Scientist: The target is an FrmR-family DNA-binding transcriptional regulator from Bacillaceae, or possibly one domain of it. The site is a mostly helical surface mixing charged and hydrophobic side chains.

The target sequence is MKYDDNIKNRMKRIQGQISGVLKMMEEEKDCKDVVTQLSAVKSALDRTSALVVSKNLEACIRQADSDENAEKLINEAVNLLVKSR

The starting minibinder is MSKKRLDKLLKIAVILFTLLTLIAKGKDITPEDIDEEVKDEFADDDDDELDDDDKKALRQVIKKLKNAPIDFDSVEKFGEKQVKKIRKEMKKQ

In silico complex, binder last:
């Protein structure tokens, strides 16, 4: 799959967030503040995962040669997201 | 349909599927989250942005879906409906 700048830029932002969490740990920030930021990182990863699957689905729909193949691709994409809970 | 209209329709489908997946995971989706997804998806296409009416319609659809019991079966059924709709539009070309 070809990953576009939208997906890559989201991953770069997440790298910065993870670095920020590590800095908070090194600065001995309160546990509540660290966990809050970890939750934000987890949420950003969930959004990125959903986007990756959605964009793969778009590419497959453009290439699908029948309605049955397109419906199978939807089912496979949803199953992947279910397993990534 | 023109290639440009198909591209816009598919971008809208990507946004909806992404947001519905997040709702099914139990994530809270704000109007700002919707605006960010639209902005990011259309960032590289200066001449094919959603107008304010389309953005408003998208927010209304998502607001209604947030208030419904959304699970992964619902996301799958929505995805199947959108794929059929998009492919019917492709076949009219």
């Amino acid at each position: 799959m070809k990953y576009d700048d939208n997906i890559k830029n989201r991953m770069k932002r997440i790298q910065g967030q993870i670095s920020g969490v590590l800095k908070m740990m090194e600065e001995e920030k309160d546990c509540k503040d660290v966990v809050t930021q970890l939750s934000a990182v987890k949420s950003a990863l969930d959004r990125t995962s959903a986007l990756v699957v959605s964009k793969n689905l778009e590419a497959c729909i453009r290439q699908a040669d029948s309605d049955e193949n397109a419906e199978k691709l939807i089912n496979e994409a949803v199953n992947l997201l279910v397993k990534s809970r | 349909m023109s290639k440009k209209r198909l591209d816009k329709l598919l971008k809208i489908a990507v946004i909806l599927f992404t947001l519905l997946t997040l709702i099914a995971k139990g994530k809270d989706i704000t109007p700002e989250d919707i605006d960010e997804e639209v902005k990011d998806e259309f960032a590289d296409d200066d001449d094919d942005e959603l107008d304010d009416d389309d953005k408003k319609a998208l927010r209304q659809v998502i607001k209604k879906l947030k208030n419904a019991p959304i699970d992964f079966d619902s996301v799958e059924k929505f995805g199947e409906k959108q794929v059929k709709k998009i492919r019917k539009e492709m076949k009219k070309q």

Colleague: Every structure and change in binding here comes from computation, and none from measurement. Each candidate mutates the binder and is compared with the working design, the best so far.

Scientist: Take Leu6→Lys, Val75→Met and Arg87→Gln. Leu6 grazes target Arg62, Val75 has no stable contact, and Arg87 meets target Ala64 and Ser66 and salt-bridges Asp67. Could these give a tighter hold?

Colleague: No, the predicted hold is looser, with no reliable pose. Losing Arg87's salt bridge may matter, but the mutations cannot be separated.

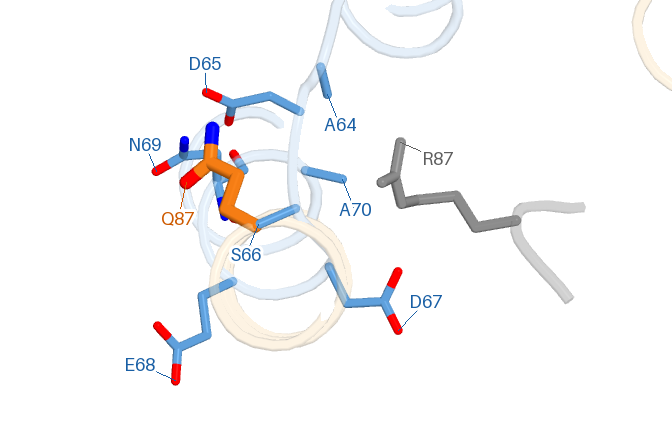
Arg87→Gln, overlaid on the earlier pose near target Ala64 and Asp67, with the old side chain gray, the new orange and target residues blue. In every panel, a dashed line is a polar contact in that particular model; the discussion ignores those that don't recur across predictions.

Scientist: Gain, loss or no change from Glu41→Asp and Phe72→His? Glu41 bonds with target Asn6 and Lys55, near Glu58; Phe72 rests on target Val78, Leu81, Val82 and Arg85.

Colleague: A predicted loss. The pose is uncertain, but polar histidine may suit that largely hydrophobic patch poorly.

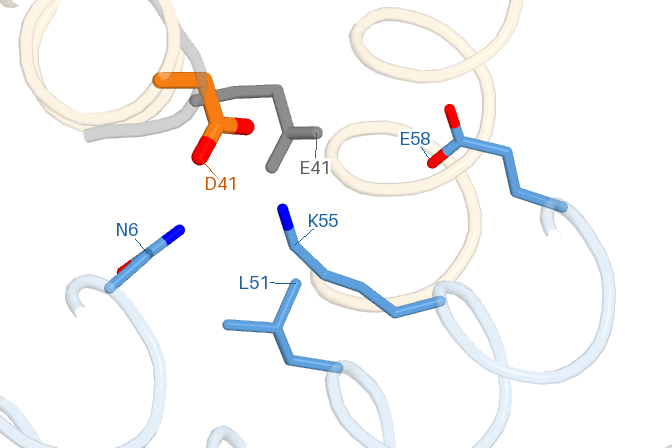
Glu41→Asp, overlaid on the earlier pose near target Asn6, Lys55 and Glu58.

Scientist: Binder Leu10 lies against target Glu58 and Arg62, and binder Asp44 sits near target Asp5. Will Leu10→Trp and Asp44→Tyr engage the target more strongly?

Colleague: No, about as strongly in the model. Tryptophan adds target Ile61, while tyrosine touches target Asp5 and hydrogen-bonds to Asn9. Extra contacts need not bring a benefit.

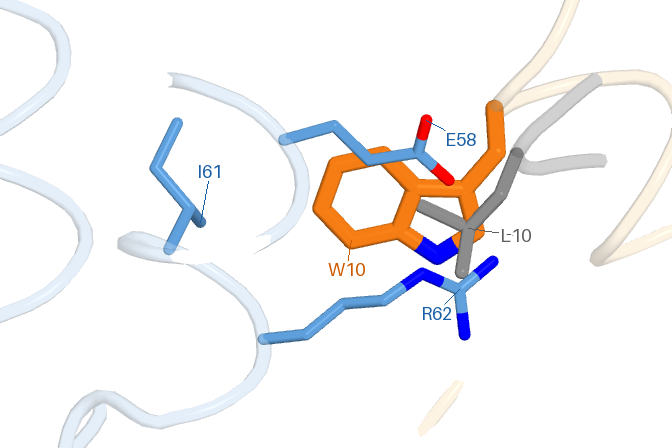
Leu10→Trp beside target Glu58, Ile61 and Arg62.

Scientist: Which way does affinity move with Leu22→Phe, Glu41→Asp and Glu76→Ser? Leu22 touches target Asp46, Arg47 and Ala50, Glu41 pairs with target Lys55, and Glu76 meets target Val78.

Colleague: Downward, by prediction, with no dependable placement. Phenylalanine may crowd its site, though Glu41→Asp, now in two weaker candidates, is also suspect.

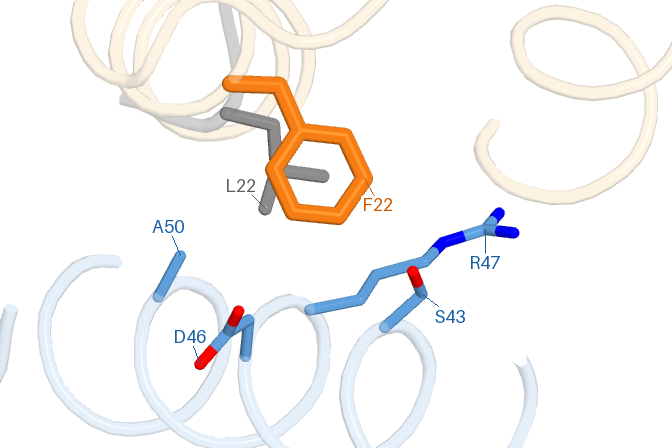
Leu22→Phe beside target Asp46, Arg47 and Ala50.

Scientist: Could Glu41→His, Glu76→Lys and Glu80→Ile tighten the hold? Glu41 sits by target Lys55 and Glu58; in the fourth helix, Glu76 meets target Val78 and Glu80 grazes target Ile74.

Colleague: Yes, the predicted hold is tighter, and this becomes the working design. The pose shifts: His41 hydrogen-bonds to target Ser54, Lys76 keeps target Val78, and Ile80 covers target Glu71 and Ile74. Less repulsion from target Glu58 and better hydrophobic packing could both contribute.

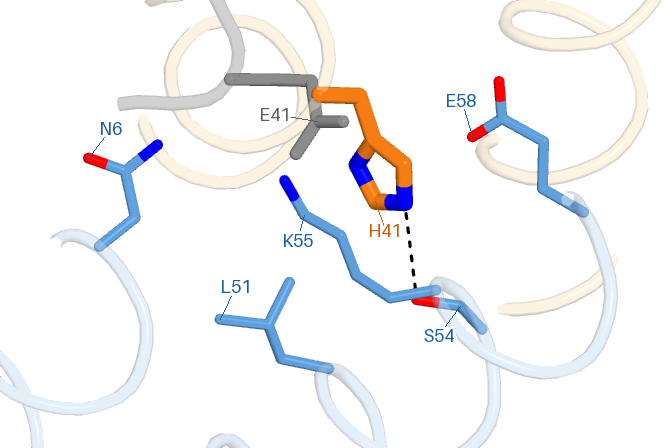
Glu41→His beside target Ser54, Lys55 and Glu58.

Scientist: Gain, loss or no change from Thr21→Ser, Lys27→Glu and Asp40→Ala? Thr21 touches target Leu81, Lys27 pairs with target Asp46, and Asp40 with target Arg10.

Colleague: No predicted change. Ser21 only brushes target Leu81, and Ala40 loses the salt bridge but keeps its backbone bond to target Lys55. Glu27, though near acidic target Asp46, pairs with target Arg47, perhaps compensating.

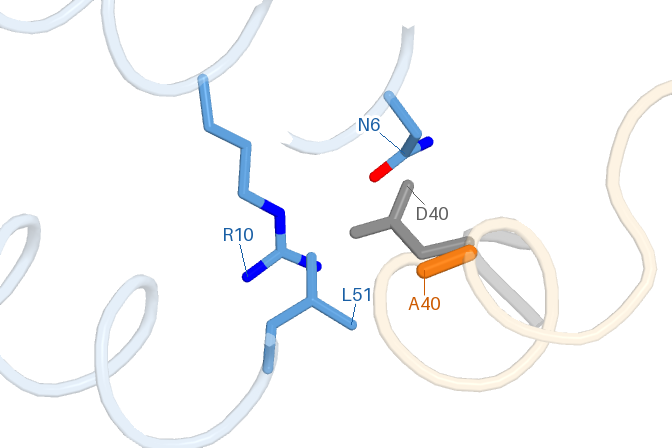
Asp40→Ala beside target Asn6, Arg10 and Leu51.

Scientist: Binder Val14, in the first helix, touches target Ser54 and Glu58; binder Lys84 meets target Asp67 and salt-bridges Glu71. Will Val14→Thr and Lys84→Arg strengthen engagement?

Colleague: Yes, modelled engagement is stronger, and both carry forward. Thr14 retains target Glu58, and Arg84 keeps the bridge. Binder Lys11 now pairs with target Glu58, and binder Thr18 hydrogen-bonds to target Ser54, so the benefit may be indirect.

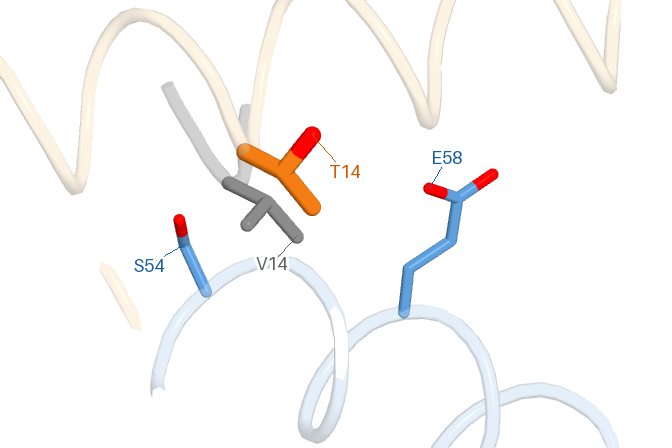
Val14→Thr beside target Ser54 and Glu58.

Scientist: Where does affinity go with Asp40→Ala, Asp52→Glu and Ile70→Leu? Asp40 contacts target Asn6, Arg10, Leu51 and Lys55; the others have no lasting target contact.

Colleague: Sharply downward in the prediction. Ala40 loses target Asn6 and Arg10, and the others still make no contact. Since an earlier candidate tolerates Asp40→Ala, the accompanying mutations or changed background may matter.

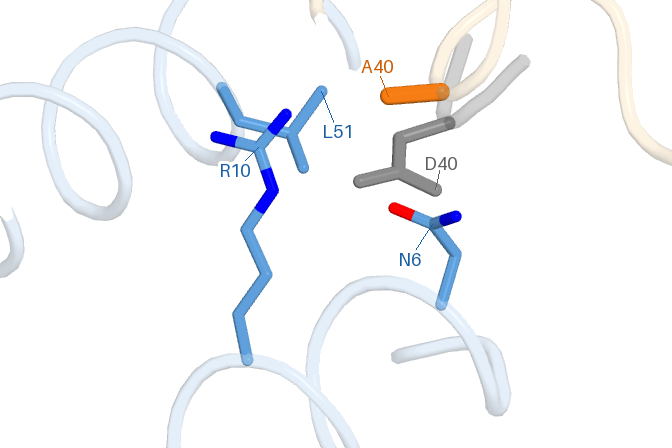
Asp40→Ala with target Asn6, Arg10 and Leu51.

Scientist: Binder Asn67 sits in a loop with no steady partner on the target. Could Asn67→Lys give a tighter hold?

Colleague: No, the computed hold is looser. Lysine finds no partner either, and although contacts shift elsewhere, they offer no clear explanation.

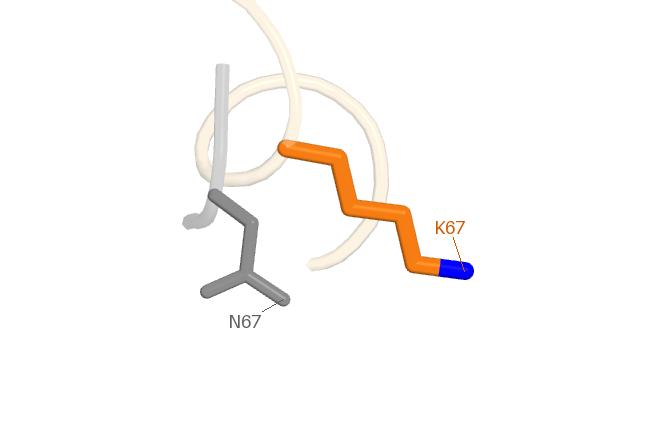
Asn67→Lys, with no target residue close enough to draw.

Scientist: Binder Arg84 lies against target Glu71 in a salt bridge. Gain, loss or no change from Arg84→Asp?

Colleague: A loss is predicted. Aspartate gives up the bridge and merely skims target Ala70. A long, positive side chain probably suits this acidic neighbourhood better than a short, negative one.

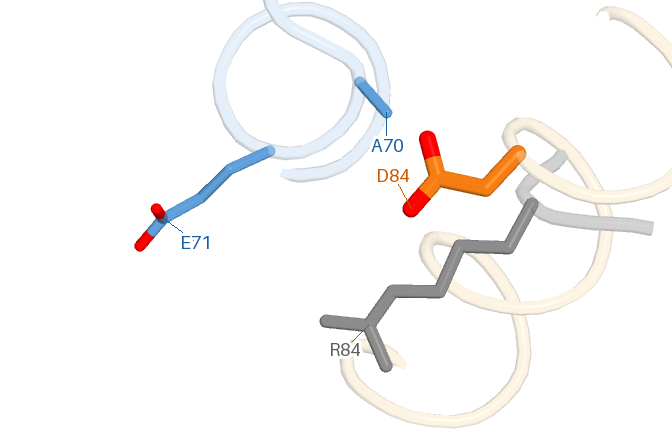
Arg84→Asp beside target Ala70 and Glu71.

Scientist: Will Lys27→Val, His41→Ala and Arg84→Lys engage the target more strongly? Lys27 meets target Ser43 and Asp46, His41 target Leu51 and Ser54, and Arg84 target Glu71.

Colleague: No, less strongly, as modelled. Val27 touches target Asp46 without a salt bridge, and Ala41 only grazes target Lys55. Lys84 preserves its bridge, so the first two seem likelier causes, though binder Lys11 also loses its bridge to target Glu58.

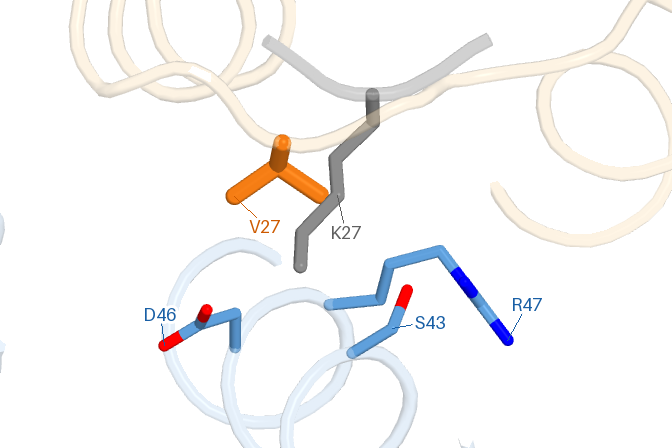
Lys27→Val beside target Ser43, Asp46 and Arg47.

Scientist: Binder Val83 nestles among target Ile61, Ala70 and Ile74. Which direction does affinity move with Val83→Ile?

Colleague: Predicted affinity moves downward. Isoleucine keeps both target isoleucines but loses Ala70. The space may be too snug for even one more carbon.

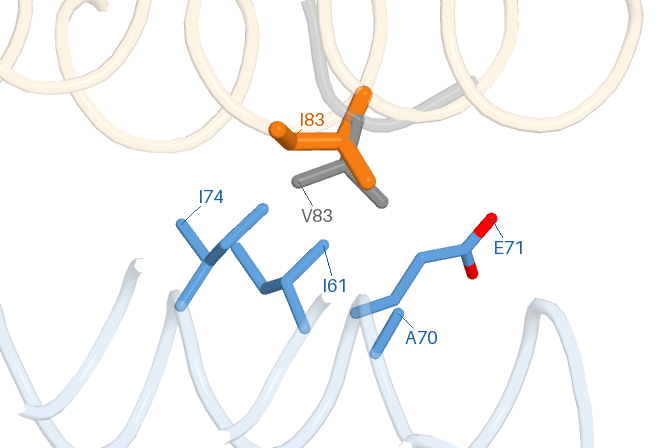
Val83→Ile beside target Ile61, Ala70 and Ile74.

Scientist: Binder His41, in the second helix, touches target Leu51 and hydrogen-bonds to Ser54. Could His41→Glu tighten the hold?

Colleague: No, the predicted hold is far looser. Glutamate regains its bridge to target Lys55 but again sits near Glu58, where repulsion plausibly outweighs it. This lone reversal supports histidine's part in the earlier gain.

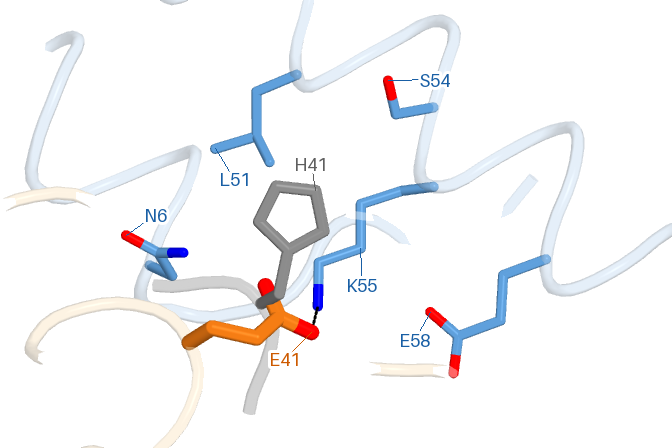
His41→Glu beside target Leu51, Ser54, Lys55 and Glu58.

Scientist: Binder Thr21 rests against target Leu81. Gain, loss or no change from Thr21→Arg?

Colleague: A large computed loss, with no trustworthy pose. Arginine is probably too bulky and charged for this spot, whereas small serine is tolerated in an earlier combination.

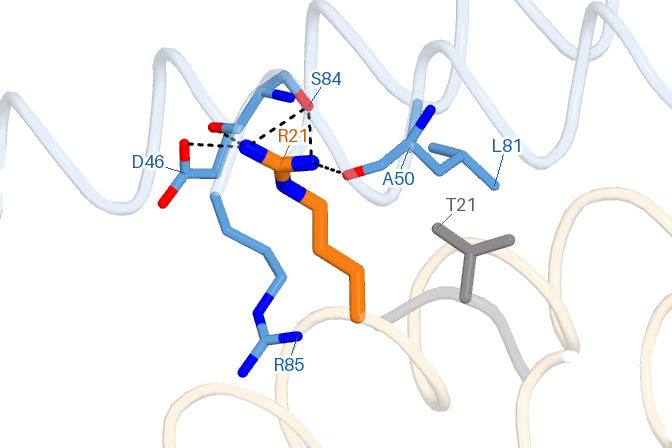
Thr21→Arg beside target Ala50, Leu81 and Arg85.

Scientist: Will Lys11→Arg, Phe17→Tyr and Asp40→Pro strengthen engagement? Lys11 pairs with target Glu58, Phe17 lies on target Leu57 and Val78, and Asp40 pairs with target Arg10.

Colleague: No, predicted engagement is far weaker, and the placement is unresolved. Proline may disrupt the second helix, or tyrosine may bury a hydroxyl among hydrophobic groups; neither effect is isolated.

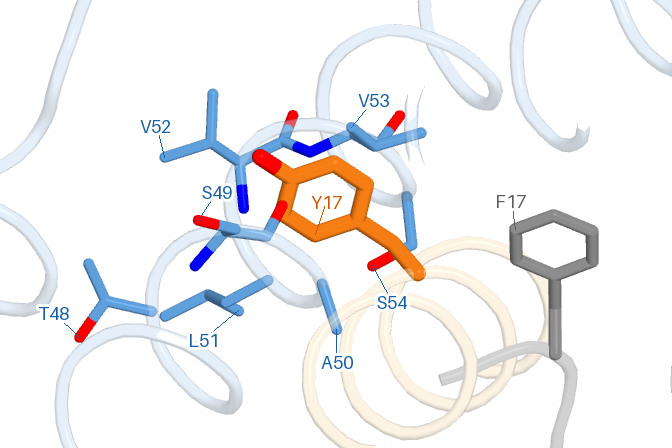
Phe17→Tyr, overlaid on the earlier pose near target Ala50, Val53 and Ser54.

Scientist: Binder Lys25, in the first helix, touches target Asp46 and hydrogen-bonds to the backbone of target Leu81. Which way does affinity move with Lys25→Met?

Colleague: Sharply upward in the model, making this the working design. Methionine lies against target Asp46, Leu81 and Arg85, and binder Phe72 also gains Arg85. A flexible, uncharged chain likely fills this space without bringing positive charge near that arginine.

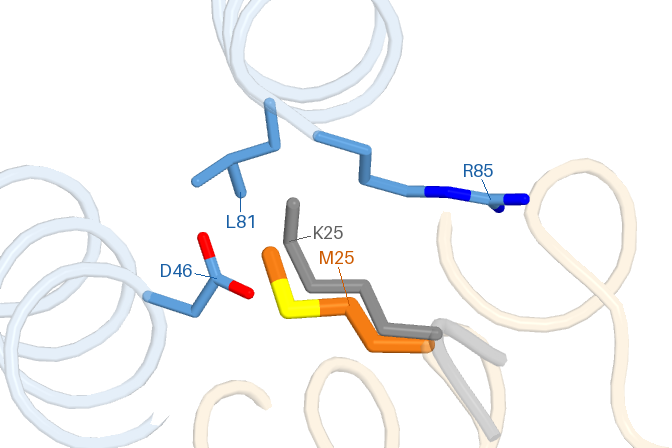
Lys25→Met beside target Asp46, Leu81 and Arg85.

Scientist: Binder Lys11 salt-bridges target Glu58. Could Lys11→Asn give a tighter hold?

Colleague: No, a looser hold is expected. Asparagine scarcely reaches that glutamate, suggesting that lysine's length and charge are useful here.

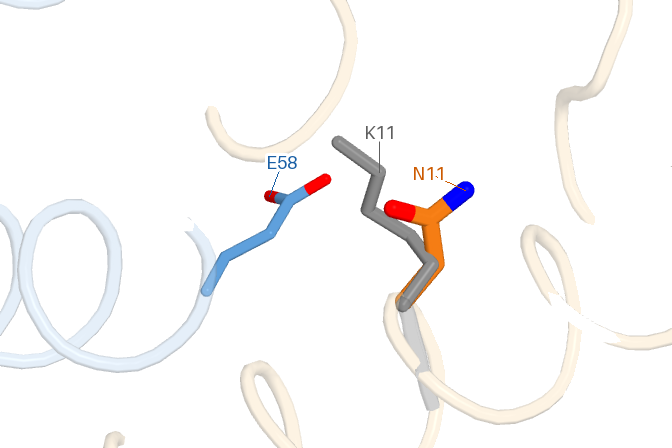
Lys11→Asn beside target Glu58.

Scientist: Gain, loss or no change from Lys39→Glu, Asp40→Ala and Glu49→Ser? Lys39 brushes target Asn6, Asp40 pairs with target Arg10, and Glu49 has no stable target contact.

Colleague: No change is predicted. Glu39 and Ser49 lack target partners, while Ala40 keeps target Leu51 and Lys55. Binder Glu36 picks up a bridge to target Arg10, possibly replacing the lost one.

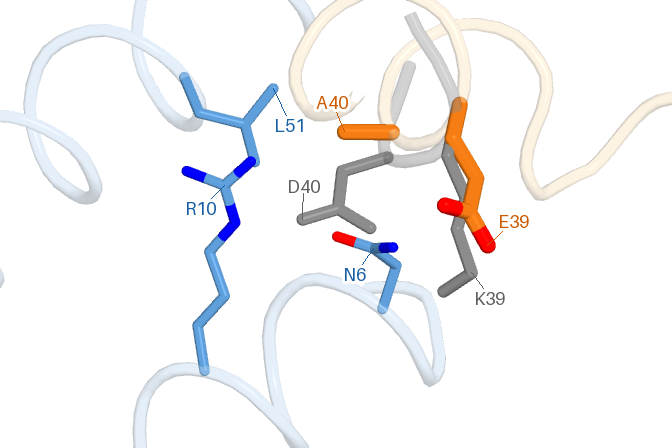
Asp40→Ala and Lys39→Glu beside target Asn6, Arg10 and Leu51.

Scientist: Will Met25→Glu, Lys27→Val and Val75→Phe engage the target more strongly? Met25 touches target Asp46, Leu81 and Arg85, Lys27 pairs with target Asp46, and Val75 grazes target Val78.

Colleague: No, far less strongly by prediction, with no convincing pose. Adding an acid near target Asp46 while removing its lysine partner may cause repulsion, though the bulky phenylalanine could contribute.

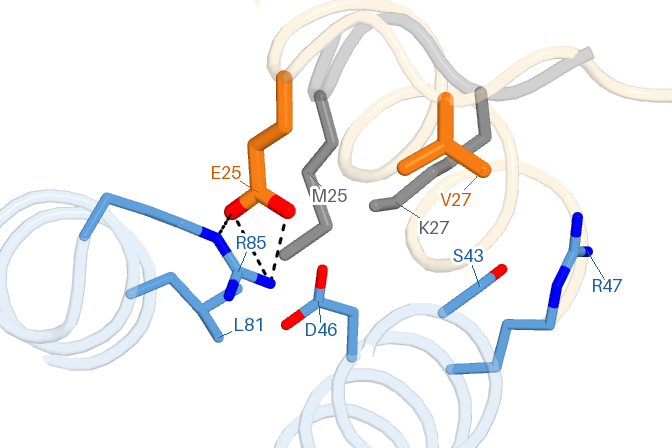
Met25→Glu and Lys27→Val beside target Asp46, Leu81 and Arg85.

Scientist: Which design comes out best overall?

Colleague: The one carrying Val14→Thr, Lys25→Met, Glu41→His, Glu76→Lys, Glu80→Ile and Lys84→Arg. It is predicted to bind far better than the start, with a confidently modelled interface.

Its sequence is MSKKRLDKLLKIATILFTLLTLIAMGKDITPEDIDEEVKDHFADDDDDELDDDDKKALRQVIKKLKNAPIDFDSVKKFGIKQVRKIRKEMKKQ

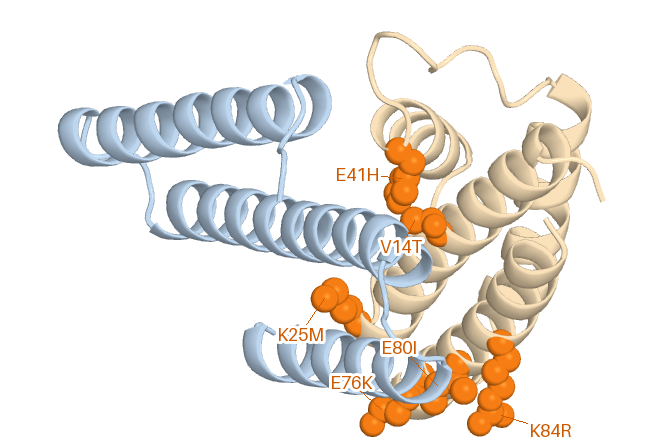
The final complex, with the target pale blue, the binder pale orange and side chains that differ from the start as orange spheres.

Scientist: What does this target want from a binder?

Colleague: The predictions most clearly favor methionine at binder position 25, against target Leu81 and Arg85, and histidine at binder position 41, against target Leu51. They also favor long, positive side chains at binder positions 11 and 84, facing target Glu58 and Glu71, and compact ones at 21 and 83.

Binder Phe17, Phe72 and Ile80 cover the hydrophobic surface around target Leu57, Ile74 and Val78, while binder Lys27 and Arg87 pair with target Asp46 and Asp67, though none is mutated alone. Acids on the binder's second helix face target Arg10, Arg13 and Arg47, with binder Asp40 sometimes dispensable.

In the binder, the predictions argue against acids at 41 or 84, arginine at 21, isoleucine at 83, and a short, neutral side chain at 11.